The starting design was a 76-residue minibinder that lay against the small subunit of a bacterial nitrite reductase (NADH), pairing its second strand with a strand of the target. All structures and binding outcomes described here were computed, and none was measured experimentally.

Target sequence: MNAMNELSGATADNWVAICPLTDIVPDTGVCALLGGRHVAVFRVGDAAPRVYAIDNIDPNAGASVLSRGLVGSIGERVVVASPIYKQHFDLASGECIEAPEHSVAAWPARVFADMVWVAL

Starting design: MRYLLSIYVDDELYFQYIFSEDEVEEASEIIDVTLLIDYITKAKLTLTDDGFFILATKNLSDKKYKIKIKVKELPQ

This is the structural model for those sequences.
Amino acid sequence: MNAMNELSGATADNWVAICPLTDIVPDTGVCALLGGRHVAVFRVGDAAPRVYAIDNIDPNAGASVLSRGLVGSIGERVVVASPIYKQHFDLASGECIEAPEHSVAAWPARVFADMVWVAL
Amino acid sequence: MRYLLSIYVDDELYFQYIFSEDEVEEASEIIDVTLLIDYITKAKLTLTDDGFFILATKNLSDKKYKIKIKVKELPQ
Repeated sequence: MNAMNELSGATADNWVAICPLTDIVPDTGVCALLGGRHVAVFRVGDAAPRVYAIDNIDPNAGASVLSRGLVGSIGERVVVASPIYKQHFDLASGECIEAPEHSVAAWPARVFADMVWVAL
Repeated sequence: MRYLLSIYVDDELYFQYIFSEDEVEEASEIIDVTLLIDYITKAKLTLTDDGFFILATKNLSDKKYKIKIKVKELPQ
């Protein structure tokens, strides 16, 4: 699956520029307030960075905290561990691995022209 | 105007937040809750008439630590 096909299917007129890629420390996230939404934006890797966007609100804590969680992997899945309850959220899908009923929204994200973009 | 706010505790990056000028109150509430949970510290973020951000804090704990912010204006 390539990024162009994903974006073509999603109607790109809802893409929002977040910040320059270099403003996000590799393997960390920032929280962006976007039209009342709390969006956690992650940069994973340095040389060939991938970016992800999920809801920043940990549903178990009711608090906007996921962007400051610990980024890692479980097998092939890139995840963030909540700083509150340590549950792992898949950065691509938003699935909470320990409790899928407590999954969060995930949005397409990409790097274009040195900027991070999220489709809301 | 959108901003990148970086919060440091004892010179270590703690939290980064992106918000627009009209969202300062919402950003302040999130920062207050986050610092209260982690550092037992009340906080309020304001944008002054001179265009600077100030994070006012009141440490309610017995521990001492240093909280600093940096703010960057984002393009577009």

The binder's Gln16 and Ile18 made backbone hydrogen bonds with the target strand carrying Cys31 and Leu33. Its first helix ran past target Leu33, His38 and Arg68, while its C-terminal stretch met target Cys19, Pro20 and Asp23. Each trial changed the incumbent, meaning the best binder design up to that point.

Trial 1 changed phenylalanine 15 to aspartate, threonine 34 to tyrosine and aspartate 38 to isoleucine. All had touched target Arg68, Asp38 through a salt bridge. Following these changes, the binder was predicted to bind far more weakly. It could not be placed reliably, suggesting that the new aspartate did not compensate for the disruption around the arginine.

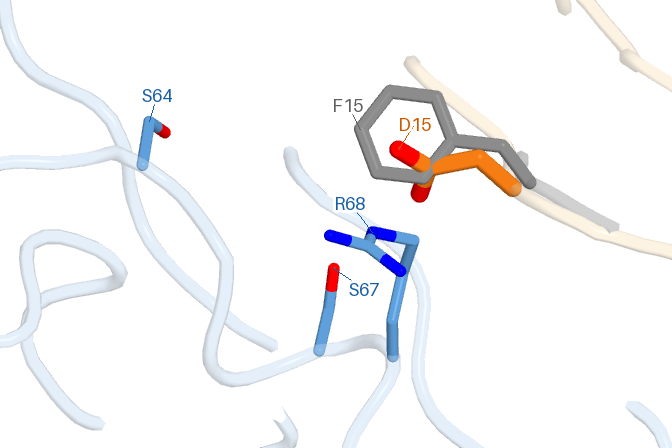
Phenylalanine 15 to aspartate beside target Ser64, Ser67 and Arg68, with the old side chain gray, the new one orange and target residues blue. These views use one predicted model apiece and draw its polar contacts as dashes; a bond that most other predictions lack is treated as absent in the text.

Trial 2 changed tyrosine 17 to serine, isoleucine 18 to phenylalanine and leucine 74 to isoleucine. Tyr17 had rested on target Cys31, Ile18 on target Cys19, Val30 and Ala32, and Leu74 on that same Cys19. With these modifications, predicted affinity fell sharply. No dependable complex emerged; serine may have offered too little surface, or phenylalanine too much bulk.

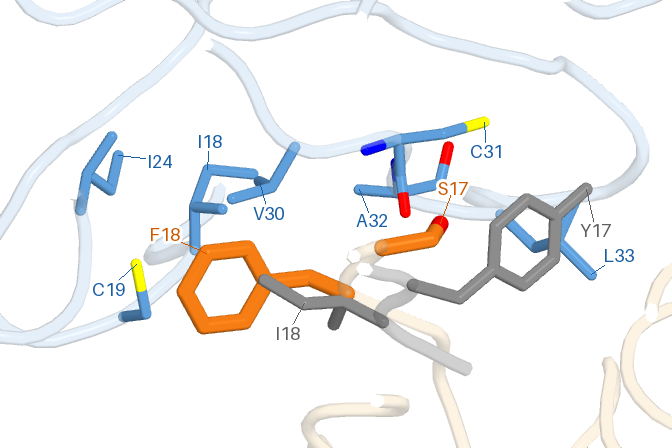
Isoleucine 18 to phenylalanine and tyrosine 17 to serine, overlaid on the incumbent's pose near target Cys19, Val30 and Cys31.

Trial 3 changed tyrosine 14 to leucine, phenylalanine 15 to tyrosine and phenylalanine 19 to arginine. Tyr14 had grazed target Arg68, Phe15 had leaned on it, and Phe19 had covered target Leu33. The computed verdict was a greatly impaired binder. Its position was uncertain, possibly because a charged arginine suited the nonpolar leucine poorly.

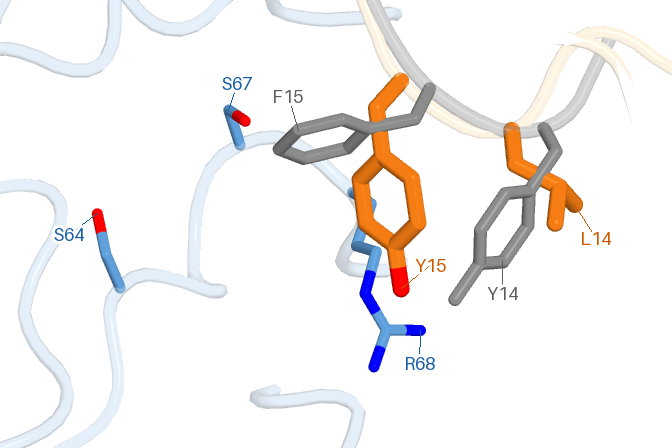
Phenylalanine 15 to tyrosine and tyrosine 14 to leucine, overlaid on the incumbent's pose near target Ser64, Ser67 and Arg68.

Trial 4 changed glutamine 16 to tryptophan, isoleucine 18 to tyrosine and glutamate 23 to tyrosine. The first two had shared target Val30, and the third had touched target Leu33. The resulting binder was expected to bind much more weakly. No convincing arrangement was found, and large rings may have crowded the paired strands.

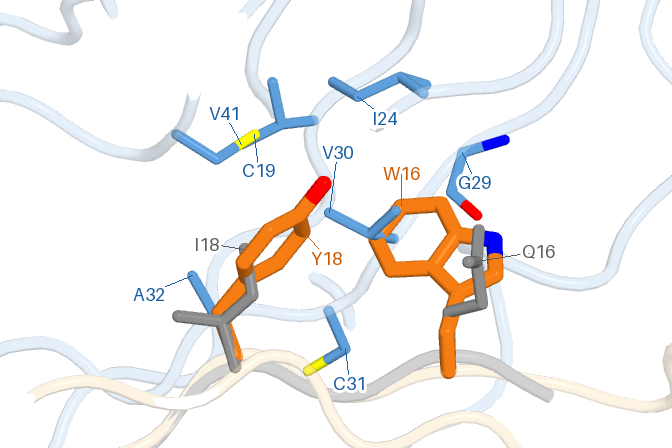
Isoleucine 18 to tyrosine and glutamine 16 to tryptophan, overlaid on the incumbent's pose near target Cys19, Val30 and Ala32.

Trial 5 changed isoleucine 18 to aspartate, glutamate 26 to tyrosine and isoleucine 30 to serine. Ile18 had occupied the patch around target Val30, while both helix residues had met target Leu33 and His38. Modelled affinity dropped steeply. The binder had no reliable placement, plausibly because polar groups had replaced hydrophobic ones on both strand and helix.

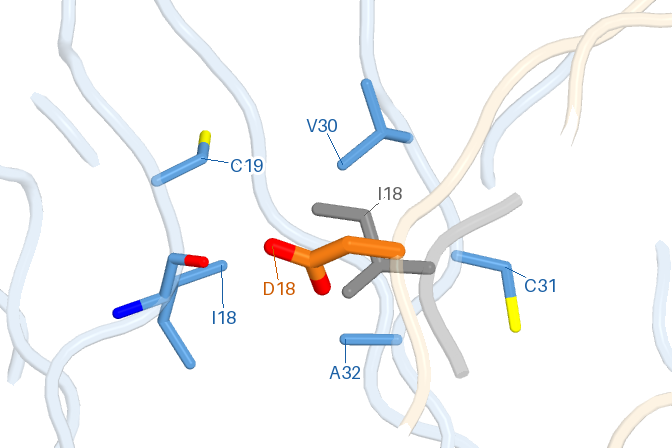
Isoleucine 18 to aspartate, overlaid on the incumbent's pose near target Cys19, Val30 and Ala32.

Trial 6 changed glutamine 16 to histidine, threonine 34 to aspartate and leucine 74 to lysine, residues that had contacted target Val30, Arg68 and Cys19 respectively. The prediction was of a much poorer binder. Without a trustworthy complex, the loss could not be traced to any one change.

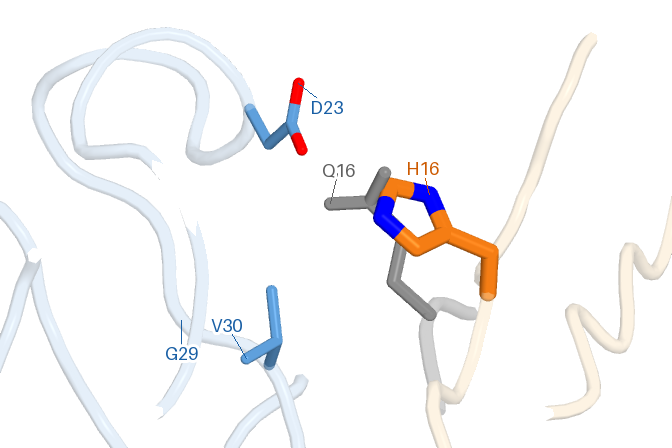
Glutamine 16 to histidine, overlaid on the incumbent's pose near target Asp23, Gly29 and Val30.

Trial 7 changed tyrosine 14 to asparagine, glutamine 16 to arginine and phenylalanine 19 to glutamate. These had brushed target Arg68 and lain against target Val30 and Leu33, respectively. Afterwards, predicted binding was far weaker. The docking was unresolved, though placing a charge beside Leu33 was again a possible cause.

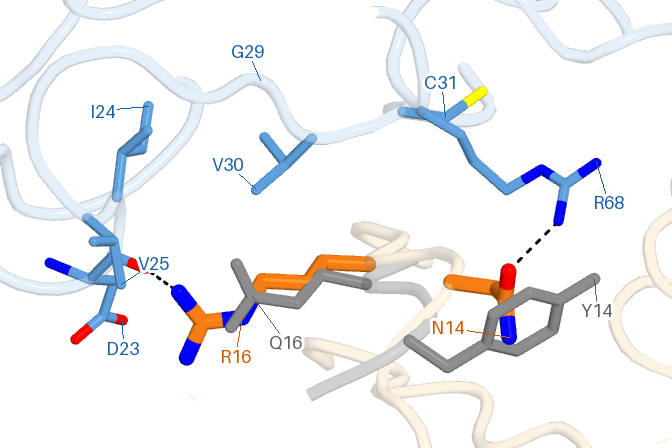
Glutamine 16 to arginine and tyrosine 14 to asparagine, with target Asp23, Val30 and Arg68.

Trial 8 changed only threonine 34 to asparagine, at a helix position that had rested against target Arg68. Through this change, predicted affinity rose greatly, and the variant became the incumbent. Asn34 kept the packing and hydrogen-bonded to Arg68 and the backbone of target Ser64, while binder Tyr14 also gained a hydrogen bond to Arg68. The amide, which can both donate and accept hydrogen bonds, probably reached loop partners that threonine could not.

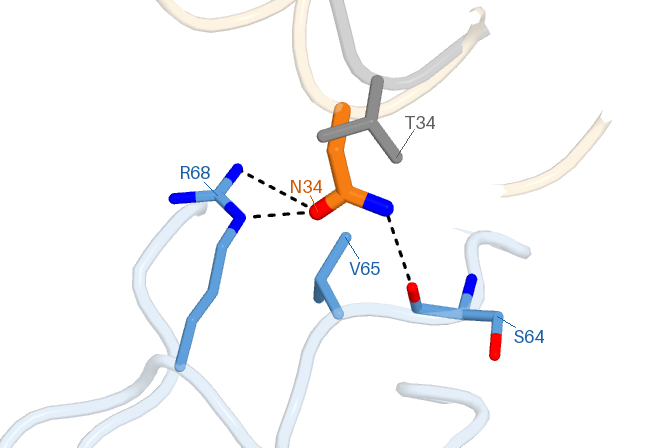
Threonine 34 to asparagine, with target Ser64, Val65 and Arg68.

Trial 9 changed leucine 4 to asparagine, glutamate 23 to valine and asparagine 34 to tyrosine. Leu4 had touched target Asp23, Glu23 target Leu33, and Asn34 target Ser64 and Arg68. The modelled verdict was a severely impaired binder. It lacked a credible position, perhaps in part because tyrosine could not reproduce the asparagine's hydrogen bonds.

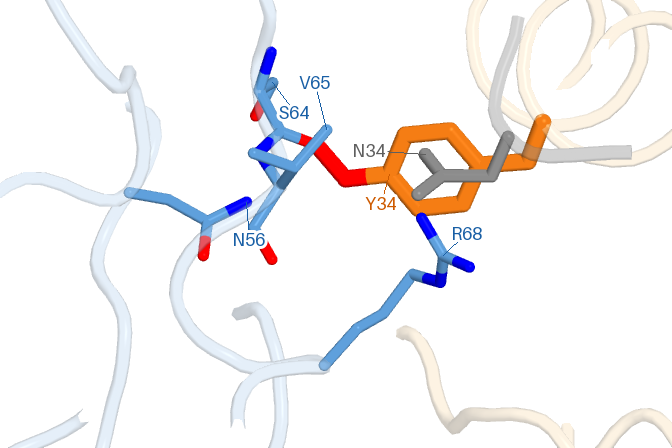
Asparagine 34 to tyrosine, with target Asn56, Ser64, Val65 and Arg68.

Trial 10 changed arginine 2 to glutamate, phenylalanine 19 to leucine and glutamate 23 to arginine. Arg2 had hydrogen-bonded to the backbone of target Ala17 and Ile18, and the others had contacted target Leu33. Following these changes, computed binding was much weaker. Arg23 kept its packing and bonded to the backbone of target Leu33 and Gly35, but Glu2 made no lasting contact and Leu19 only skimmed Leu33. The losses apparently outweighed the gain.

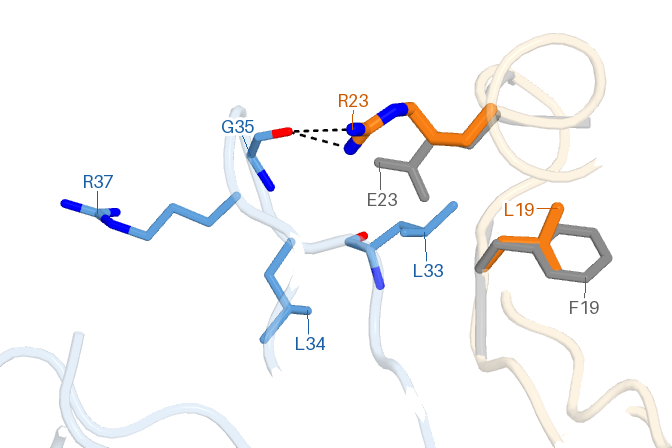
Glutamate 23 to arginine and phenylalanine 19 to leucine, with target Leu33, Gly35 and Arg37.

Trial 11 changed phenylalanine 19 to tyrosine, asparagine 34 to methionine and lysine 72 to tyrosine. Their respective target partners had been Leu33, the Ser64 and Arg68 pair, and Asp23. Predicted affinity fell heavily. No pose could be trusted, consistent with removing both the hydrogen-bonding amide and the lysine's charge.

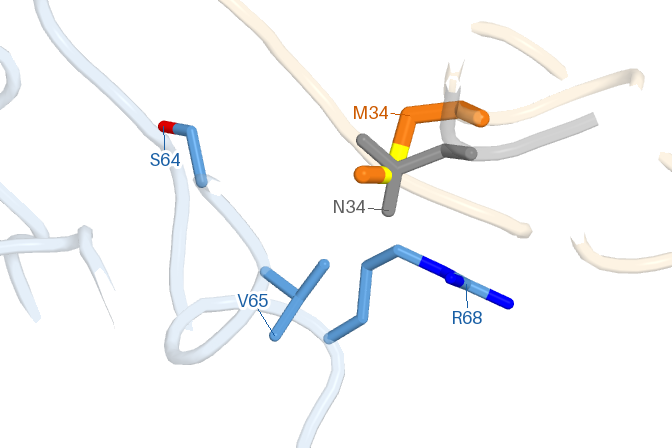
Asparagine 34 to methionine, with target Ser64, Val65 and Arg68.

Trial 12 changed tyrosine 14 to lysine, phenylalanine 15 to methionine and phenylalanine 52 to glutamate. Tyr14 and Phe15 had lain against target Arg68, the tyrosine also hydrogen-bonding to it, whereas Phe52 on the fourth strand had no persistent target contact. The computed verdict was a greatly improved binder, and all three changes joined Asn34 in the incumbent. Met15 still rested on Arg68, Lys14 hardly reached it, and Glu52 stayed out of the interface. These contacts did not explain the gain, and no single change could be credited.

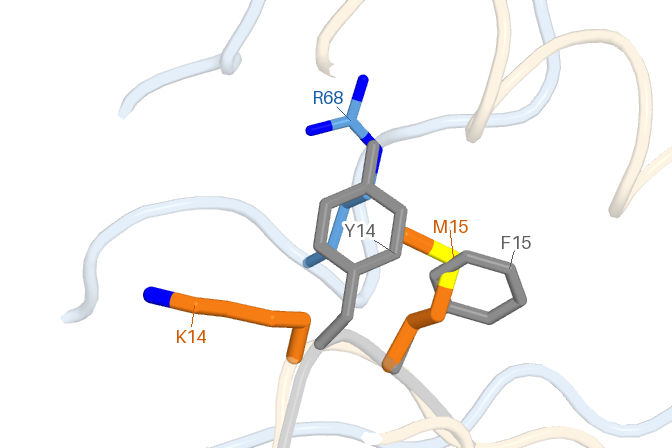
Tyrosine 14 to lysine and phenylalanine 15 to methionine, with target Arg68.

Trial 13 changed leucine 13 to tryptophan, where the binder had touched target Val25. The variant was predicted to bind about as strongly as before and was not retained. Trp13 reached target Thr28 as well as Val25, and binder Gln16 gained a hydrogen bond to the backbone of target Asp23. The site seemed to accommodate a larger hydrophobic group without rewarding it.

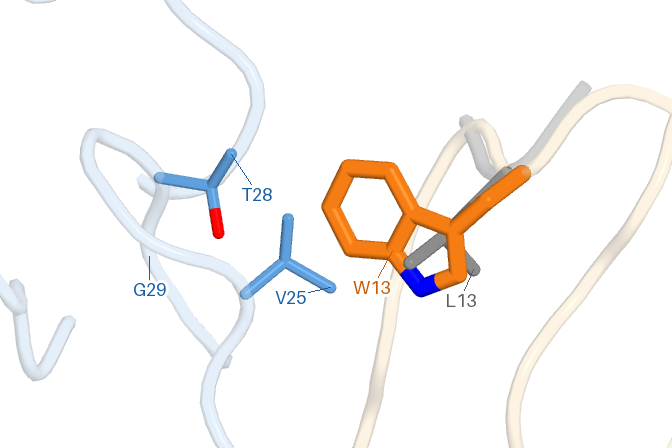
Leucine 13 to tryptophan, with target Val25, Thr28 and Gly29.

Trial 14 changed glutamine 16 to lysine. Gln16 had lain against target Val30 and paired with the backbone of target Cys31. Modelled affinity held roughly steady, and the incumbent stood. Lys16 preserved both contacts and added a hydrogen bond to the backbone of target Asp23, suggesting that either flexible side chain could serve.

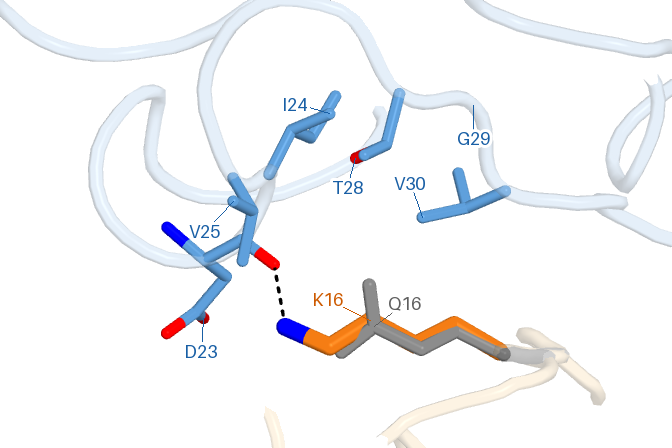
Glutamine 16 to lysine, with target Asp23, Val25 and Val30.

Trial 15 changed leucine 4 to lysine, tyrosine 17 to arginine and isoleucine 18 to leucine. The first two had touched target Asp23 and Cys31 respectively, and the third had nestled among the target's Cys19, Val30, Ala32 and its own Ile18. The prediction was of a far poorer binder. Its placement was doubtful, and either the new charges or leucine's different branching could have been responsible.

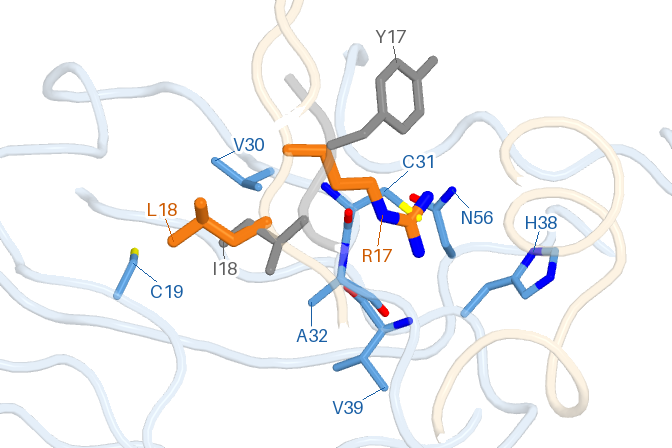
Isoleucine 18 to leucine and tyrosine 17 to arginine, overlaid on the incumbent's pose near target Cys19, Val30 and Cys31.

Trial 16 changed lysine 72 to alanine on the fifth strand, where the lysine had formed a salt bridge with target Asp23. Following this change, the binder was expected to bind far more weakly. Ala72 made no stable target contact and the binder shifted, suggesting that the charge pair had helped hold it in position.

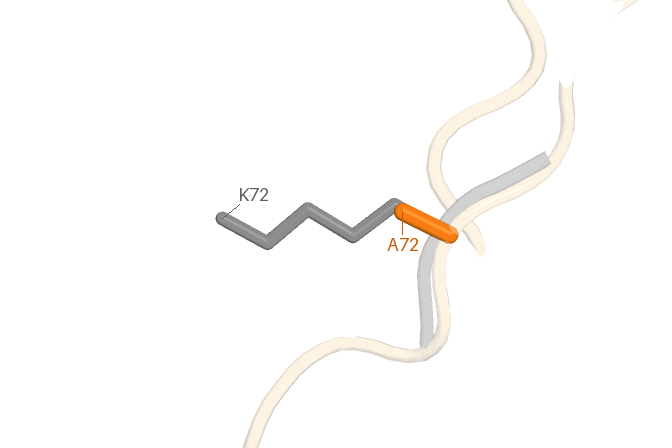
Lysine 72 to alanine, with the incumbent overlaid on the variant's pose and no target residue near enough to draw.

Trial 17 changed isoleucine 18 to alanine, at the binder's contact with target Ile18, Cys19, Val30 and Ala32. With this change alone, computed affinity fell steeply. No reliable complex remained. Since alanine can make the same backbone hydrogen bonds, the strand pairing probably depended on support from isoleucine's hydrophobic bulk and preference for strands.

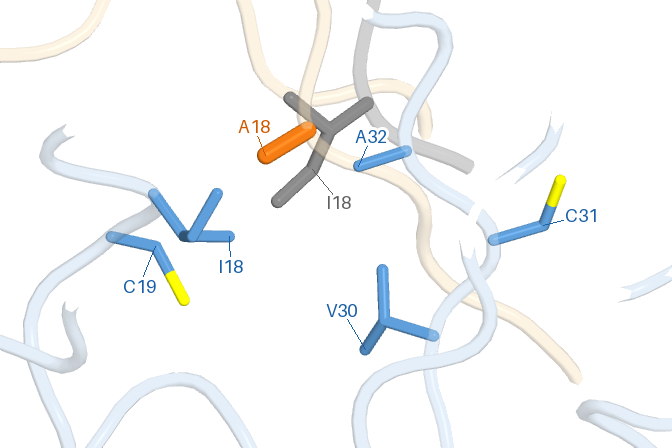
Isoleucine 18 to alanine, overlaid on the incumbent's pose near target Ile18, Cys19, Val30 and Ala32.

Trial 18 changed glutamate 23 to glutamine, lysine 63 to asparagine and valine 71 to isoleucine. Only Glu23 had steadily touched the target, at Leu33. The modelled verdict was a badly impaired binder. It adopted a different pose, with Gln23 against target Leu70, and the original contacts offered no clear reason for so large an effect.

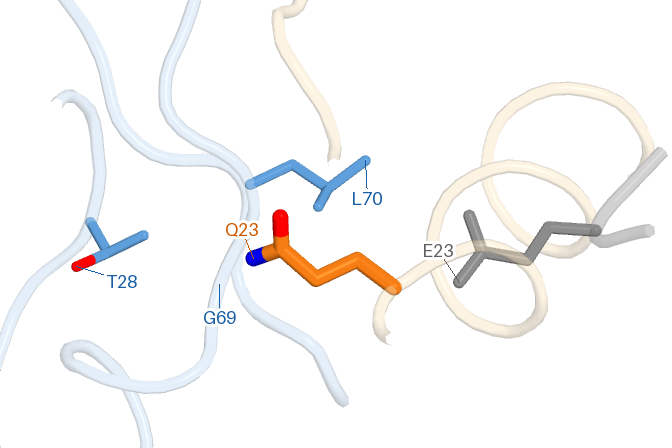
Glutamate 23 to glutamine, with the incumbent overlaid on the variant's pose near target Thr28, Gly69 and Leu70.

The best design overall was that of trial 12, carrying tyrosine 14 to lysine, phenylalanine 15 to methionine, threonine 34 to asparagine and phenylalanine 52 to glutamate. Its interface was modelled with confidence, and its predicted binding was far better than that of the starting design.

Final design: MRYLLSIYVDDELKMQYIFSEDEVEEASEIIDVNLLIDYITKAKLTLTDDGEFILATKNLSDKKYKIKIKVKELPQ

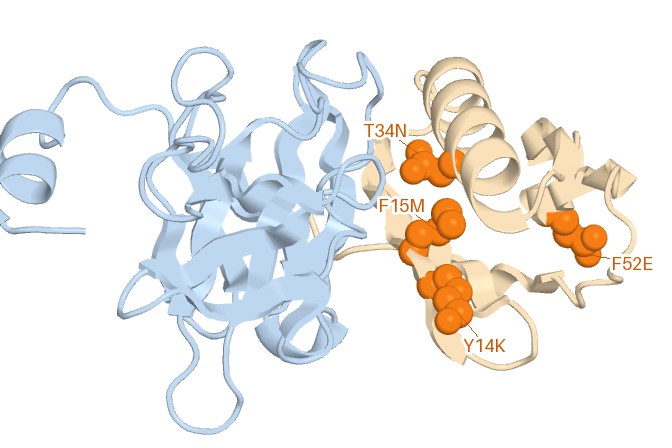
The whole final complex, with the target pale blue, the binder pale orange and side chains that differ from the start as orange spheres.

Taken together, the predictions favored a binder strand paired with target Cys31 and Leu33, with isoleucine at binder position 18 filling the adjacent hydrophobic patch. They also favored asparagine at 34, hydrogen-bonded to target Ser64 and Arg68, and lysine at 72 opposite target Asp23. Single changes supported each of these preferences, and showed room for leucine or tryptophan at 13 and glutamine or lysine at 16. Binder Lys14, Met15 and Glu52 were supported only as a set.

The preferred interface also kept binder Tyr17 on target Cys31, binder Phe19, Glu23, Glu26 and Ile30 around target Leu33, and the acidic binder Asp38 against target Arg68, although these positions were varied only in combination. The predictions argued most directly against trimming position 18 or 72 to alanine. More tentatively, they disfavored aromatic or charged residues at 18, charges at 19, and giving up the amide at 34.